# Side-chain swaps in a minibinder against a DUF192 domain-containing protein

This site on a DUF192 domain-containing protein from Alphaproteobacteria is chemically mixed and built mostly from loops. A run of glutamates and an arginine lies beside exposed backbone and a scatter of aromatic and aliphatic side chains. A binder has to cover the greasy parts while making up for the water it strips from the polar ones. All structures and binding effects described here are computed, and none is measured.

Target sequence: MEERDVTVVTDDGEQHRFTVEVASTPEQQRRGMMFRESLAPDRGMIFIYEEERVASFWMRNTYIPLDMIFVRADGTIARIAENTIPLSETPYSSLEPVTIVFEIAGGRAAELGIEEGDRLVL

Starting design, a helical minibinder of 80 residues: SLKNLSEEDLKKIFNLVMAYPFKEGVALLEVLLSMATLEDKKRIIAFFERKRDQAVSPYEREFISELIEAVKKAIENMGQ

Folding the sequences together gives this model.
């Protein structure tokens, strides 16, 4: 799976860098973080839509809690679903159109002070 | 407006419905369909098929498939 560096820039100007896997094929997108036993604090995954739309993701077959960060077309964070429940098939929705779903280890957003309105730079 | 739906109208309908949980979204769409013309119902199907092809999550694909079926059923009820 392709990897790239991304940076979250908080409103107060702090920068937090992650090395993410890019889920670009249908199979990679369908699997996502499924079956993983751990996720390092500086690692993650991004999913990119061709056009902005409401995104809805679940935790099917996903053993580790995640922070799901929903990012608008302009790069701002629209919503964060923190500490998603492992194995839950109840969806987490962006509630508004986004272009990116950015997944990191559950609790990392709170730990780093990443909030709605912050920016994801690719 | 559900008359002569534009691309922007179709985006708004899709995003509104998808912001709800699965069953509630289908029910909301059914209400909106009661006010839509046959031609606009057909536009909704074509738009939702494109959005299903662009879906990233399997949950989204399942949800959109049910939305498409609701529109098809509404068309059938018009005696098409």
């Amino acid at each position: 799976m392709e990897e790239r560096d991304v940076t979250v820039v908080t409103d107060d100007g702090e920068q937090h860098r992650f090395t993410v896997e890019v889920a670009s094929t249908p199979e990679q997108q369908r699997r996502g973080m499924m079956f993983r036993e751990s996720l390092a604090p500086d690692r993650g995954m991004i999913f990119i839509y061709e056009e902005e739309r409401v995104a809805s993701f679940w935790m099917r077959n996903t053993y580790i809690p995640l922070d799901m960060i929903f990012v608008r077309a302009d790069g701002t964070i629209a919503r964060i679903a923190e500490n998603t429940i492992p194995l839950s098939e109840t969806p987490y929705s962006s509630l508004e159109p986004v272009t990116i779903v950015f997944e990191i280890a559950g609790g990392r957003a709170a730990e780093l002070g990443i909030e709605e309105g912050d920016r994801l730079v690719l | 407006s559900l008359k002569n739906l534009s691309e922007e109208d179709l985006k708004k309908i899709f995003n509104l419905v998808m912001a709800y949980p699965f069953k509630e979204g289908v029910a909301l769409l059914e209400v909106l369909l009661s006010m839509a013309t046959l031609e606009d119902k057909k536009r909704i199907i074509a738009f939702f098929e494109r959005k299903r092809d662009q879906a990233v999550s399997p949950y989204e694909r399942e949800f959109i498939s049910e939305l498409i079926e609701a529109v098809k059923k509404a068309i059938e009820n018009m005696g098409q």

In the starting model, helix 1 of the binder lays F14 against target R53, and N15 and M18 against target V54. From helix 3, binder K51 and Q54 reach the charged stretch around target E51 and R53. In the following loop, binder V56 nestles among target Q29, F47, Y49 and F57. Binder S57 then leads into helix 4, where P58, Y59 and E60 meet the surface around target S56 and W58. Each mutant is made from the best design so far and compared with it.

## Q54I

With Q54I, the modelled interface deteriorates sharply. Binder Q54, on helix 3, starts with a hydrogen bond from its backbone to target R53. Isoleucine loses that bond and only grazes target Y49, E50 and R53. Since the bond belongs to the main chain, the effect is presumably indirect: a β-branched hydrocarbon may sit awkwardly among these polar groups and shift the end of the helix.

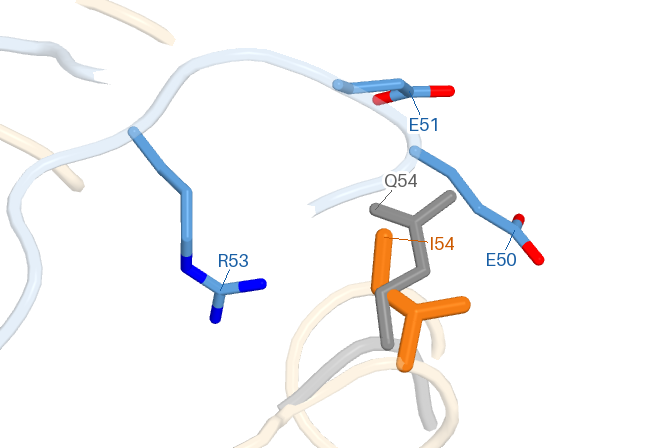
The Q54I swap beside target E50, E51 and R53, with the old side chain in gray, the new one in orange and target residues in blue. Here and below, any dashes link polar atoms that lie close in one sampled model; a bond that most other predictions lack is treated as absent in the text.

## Y59F

Y59F is predicted to destabilize the complex severely. On helix 4, binder Y59 rests against target S56, W58 and P91, whereas the phenylalanine mutant cannot be placed reliably on the target. Only a hydroxyl has gone, and the tyrosine shows no hydrogen bond to the target, so the contacts do not explain a loss this large.

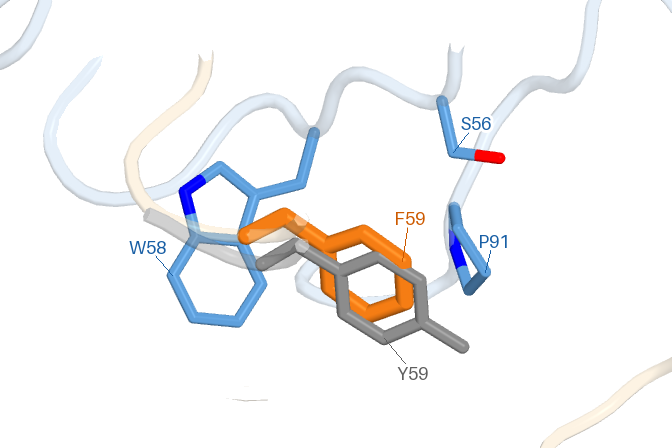
The Y59F swap with target S56, W58 and P91.

## K51R + Y59F

The double mutant K51R + Y59F also brings a large deterioration of the modelled interface. Binder K51, on helix 3, forms a salt bridge with target E51 and a backbone hydrogen bond to target R53. Arginine keeps the positive charge, but the binding mode is again uncertain. Y59F alone does similar damage, so we learn little about arginine except that it does not rescue that swap.

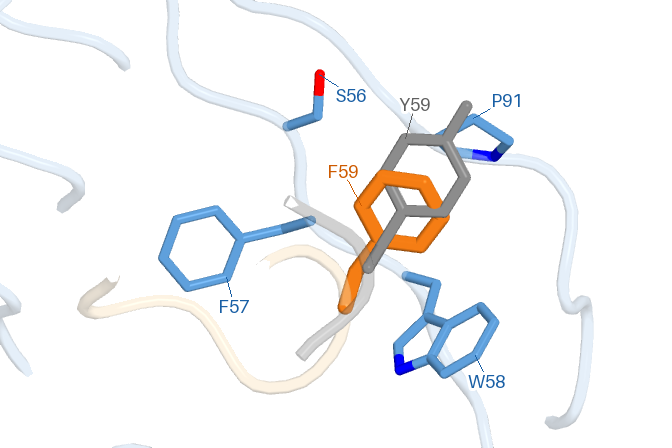
Y59F in the double mutant, with target S56, F57, W58 and P91.

## Q54Y

Swapping in tyrosine, Q54Y, is predicted to destabilize the complex. The ring leans on target E50, but the bond from the binder backbone to target R53 disappears. That added packing may be why tyrosine costs less than isoleucine, although it still seems a poor exchange for glutamine's polar fit.

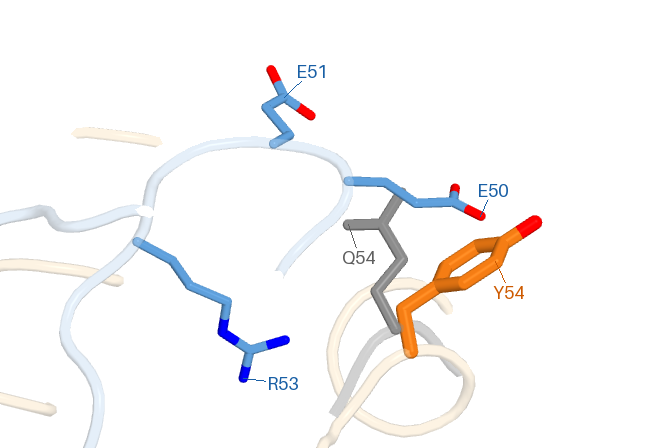
Q54Y alongside target E50, E51 and R53.

## K51H

K51H leaves the predicted stability of the complex essentially unchanged. Histidine gives up the salt bridge to target E51 and the backbone bond to target R53, and lies against that arginine instead. Binder P58 also loses touch with target W58. Ring packing may roughly repay these losses, but with no clear gain the starting design remains the best design so far.

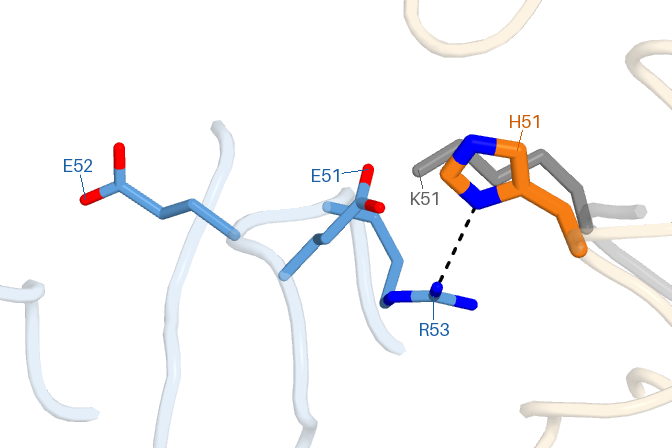
K51H with target E51, E52 and R53.

## F22A

With F22A, the modelled interface improves. Neither phenylalanine nor alanine at this helix 2 position keeps any lasting contact with the target, and the change seen elsewhere is a loss, of the backbone bond from binder K51 to target R53. The contacts therefore offer no explanation, though removing a bulky ring might let the binder's helices settle differently. F22A is carried forward.

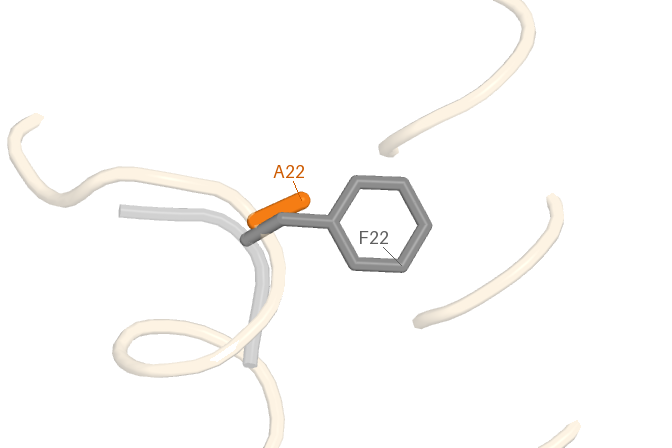
The F22A swap, with no target residue near enough to draw.

## E60Y

E60Y is predicted to destabilize the complex greatly. Binder E60, on helix 4, fits against target Y49 and S56, hydrogen bonding to the tyrosine and to the serine's backbone. With tyrosine in its place, the model finds no dependable binding mode. A compact carboxylate can accept hydrogen bonds in several directions, an arrangement that a bulky phenol probably cannot reproduce.

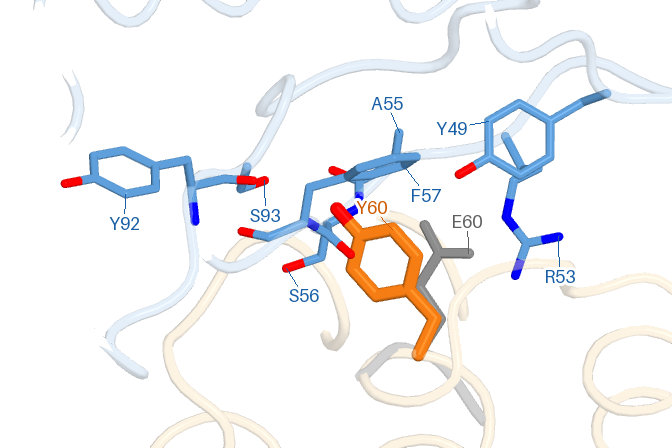
The E60Y mutant laid onto the earlier design's pose, with target Y49, R53, A55, S56, F57, Y92 and S93.

## K51Y

The K51Y swap is predicted to stabilize the complex. Lysine's salt bridge to target E51 gives way to a ring lying against both target E51 and R53. Binder R50 now pairs with that glutamate, and binder Q54 settles against target E50, although binder E7 comes close to the like charge of target E51.

The likely gain is extra packing while a neighbour takes over the salt bridge. Histidine, tested before F22A, showed no such handover, which could explain why it only broke even. The best design so far now carries F22A + K51Y.

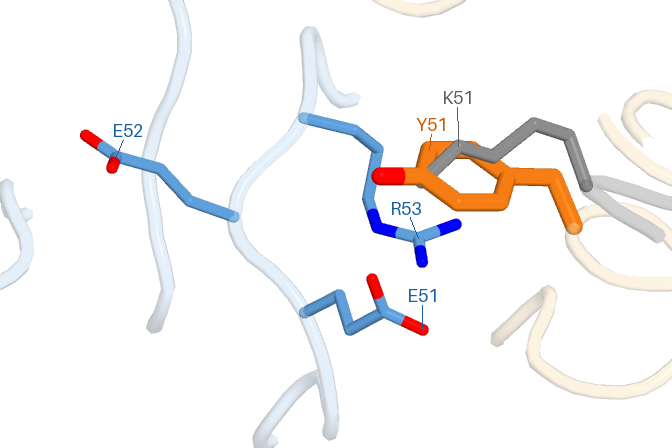
K51Y next to target E51, E52 and R53.

## N15F

The modelled interface deteriorates badly with N15F. On helix 1, binder N15 touches target V54 and hydrogen bonds to its backbone. Phenylalanine reaches target R53, V54 and P97 but cannot make that bond. Binder F14 also loses target R53, and binder Y51 loses target E51. Binder E7 moves away from that glutamate, but this relief seems minor beside a lost backbone partner and disturbed neighbours.

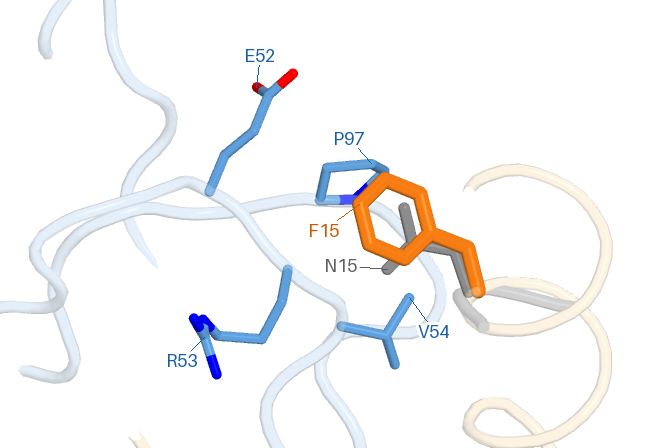
N15F among target E52, R53, V54 and P97.

## A55M + Y59R

Together, A55M + Y59R are predicted to destabilize the complex heavily. Binder A55, in the loop, only brushes target Q29, while binder Y59 covers target S56, W58 and P91. The mutant docks differently, and neither new side chain holds on to the target. The earlier Y59F result makes loss of the tyrosine a reasonable suspect, but the two swaps cannot be separated here.

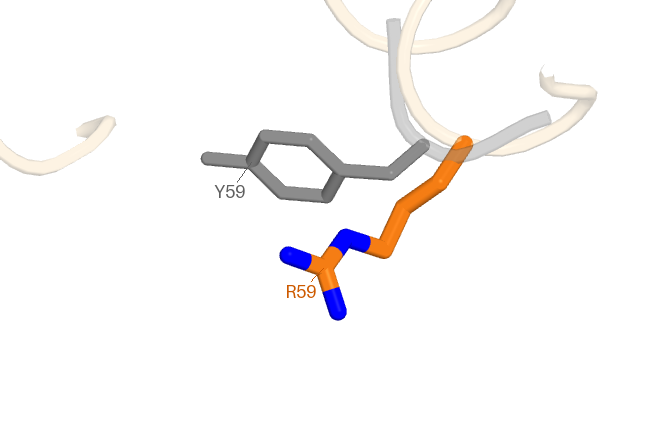
Y59R, with the old binder laid onto the new pose and no target residue near enough to draw.

## E60K

Reversing a charge with E60K makes the modelled interface deteriorate steeply. No trustworthy placement remains for the binder, where glutamate had bonded to target Y49 and the backbone of target S56. Lysine's ammonium group donates hydrogen bonds and cannot accept them, so it is probably mismatched with partners that suit a carboxylate.

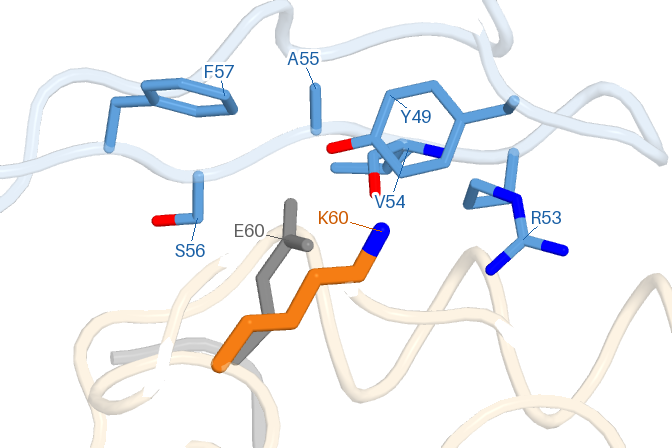
The E60K mutant laid onto the earlier design's pose, with target Y49, R53, V54, A55, S56 and F57.

## A19L + P58G

With A19L + P58G, the modelled interface improves. On helix 1, binder A19 scarcely reaches target V54, S93 and L95, whereas leucine is long enough to make hydrophobic contact with the valine and leucine there. At the start of helix 4, binder P58 rests on target R30, and glycine only skims target Q29, R30 and W58. Elsewhere, hydrogen bonds appear from binder Y51 to target E51 and from binder Q54 to target E50, and binder R61 meets target P26.

Leucine plausibly fills a gap, and glycine may let helix 4 adjust, but neither is tested alone. Both swaps join the best design so far.

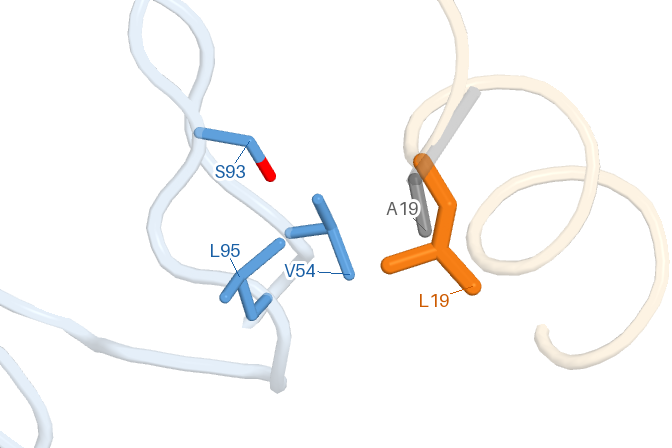
A19L in the double mutant, with target V54, S93 and L95.

## Q54P

Q54P is predicted to destabilize the complex by a wide margin. By now binder Q54 hydrogen bonds to target E50, E51 and R53. Proline makes none of these bonds and has only glancing contact with target Q29, Y49 and R53. It may also distort helix 3. Binder Y51 gains a backbone bond to target R53 and binder E7 leaves target E51, but neither change compensates.

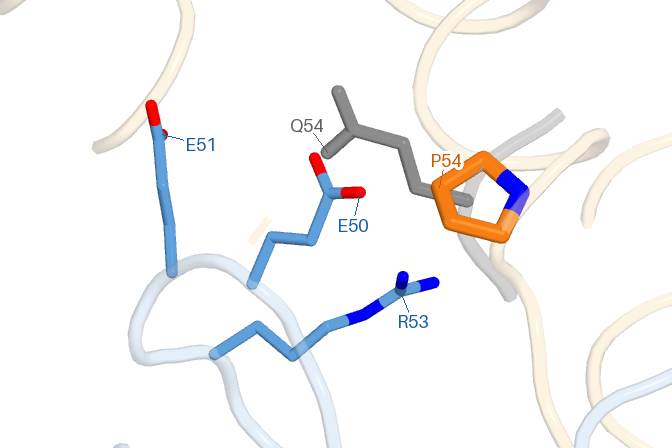
Q54P with target E50, E51 and R53.

## S57D

In the S57D mutant, the modelled interface deteriorates. Binder S57, in the loop before helix 4, sits against target F57 and hydrogen bonds to the backbone of target S56. Aspartate keeps the packing and loses the bond, perhaps because a charged carboxylate matches neither the size of serine's hydroxyl nor its ability to donate.

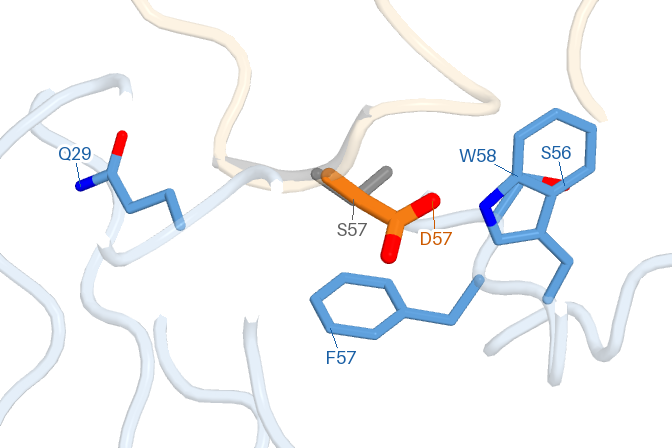
S57D near target Q29, S56, F57 and W58.

## S57H

At the same position, S57H is predicted to destabilize the complex strongly. Histidine contacts target F57 and W58 and bonds to the backbone of target W58 instead of S56. Binder Y51 gains a backbone bond to target R53 and binder E60 reaches target F57, while binder Q54 loses its bond to target R53. Both replacements for serine forfeit the link to target S56, suggesting that this particular bond matters, and the larger ring may also displace its neighbours.

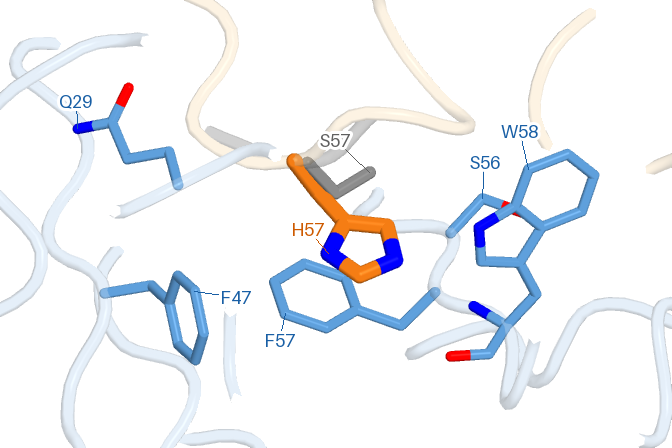
S57H with target Q29, F47, S56, F57 and W58.

## E60Q

With E60Q, the modelled interface deteriorates drastically. The binder adopts another pose, in which glutamine has no persistent partner on the target, so the bonds to target Y49 and S56 are gone. Glutamine has nearly the shape of glutamate but is neutral, with a donor replacing an acceptor. Taken with tyrosine and lysine, this points to a need for the carboxylate itself.

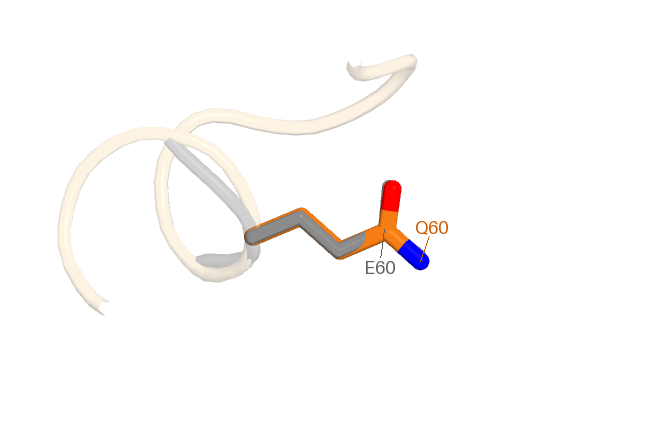
E60Q, with the old binder laid onto the new pose and no target residue near enough to draw.

## The final design

The best design overall carries A19L + F22A + K51Y + P58G. Its modelled interface is greatly improved over the start and is predicted with confidence.

Final sequence: SLKNLSEEDLKKIFNLVMLYPAKEGVALLEVLLSMATLEDKKRIIAFFERYRDQAVSGYEREFISELIEAVKKAIENMGQ

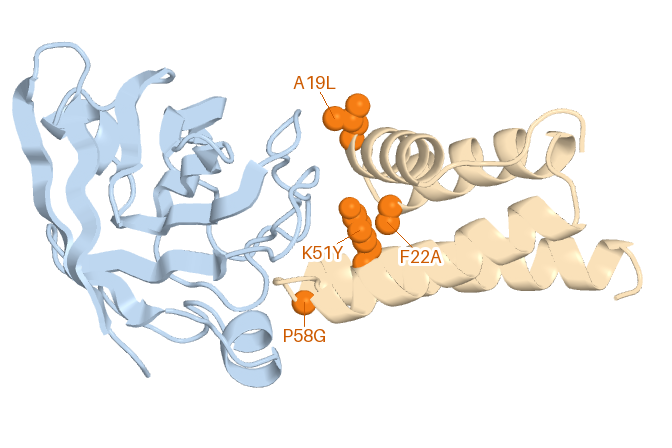
The whole final complex, with the target in pale blue, the binder in pale orange and side chains that differ from the start as orange spheres.

## What this target wants from a binder

The predictions favor precise polar partners around target Y49 and the exposed backbone of target V54 and S56. On the binder, that means glutamate at 60, a small hydroxyl at 57 and asparagine at 15. They also favor tyrosine at binder 59, over target W58 and P91, where even phenylalanine is not tolerated. Binder V56 fills a largely aromatic patch, binder F14 and M18 cover target R53 and V54, and binder R61 and E62 bond to target Q29 and R60 respectively, although no swap tests these positions.

Along the target's charged stretch, the models prefer a hydrogen-bonding glutamine at binder 54 and tyrosine at 51, with binder R50 supplying the salt bridge. Leucine at binder 19, facing target V54 and L95, is favored as a pair with glycine at 58. Alanine at binder 22 helps for reasons the contacts do not reveal.

The predictions argue against removing the carboxylate at binder 60, placing isoleucine, proline or tyrosine at 54, and trading a hydrogen bond to the target's backbone for more bulk. Extra packing appears useful where it leaves those polar anchors in place.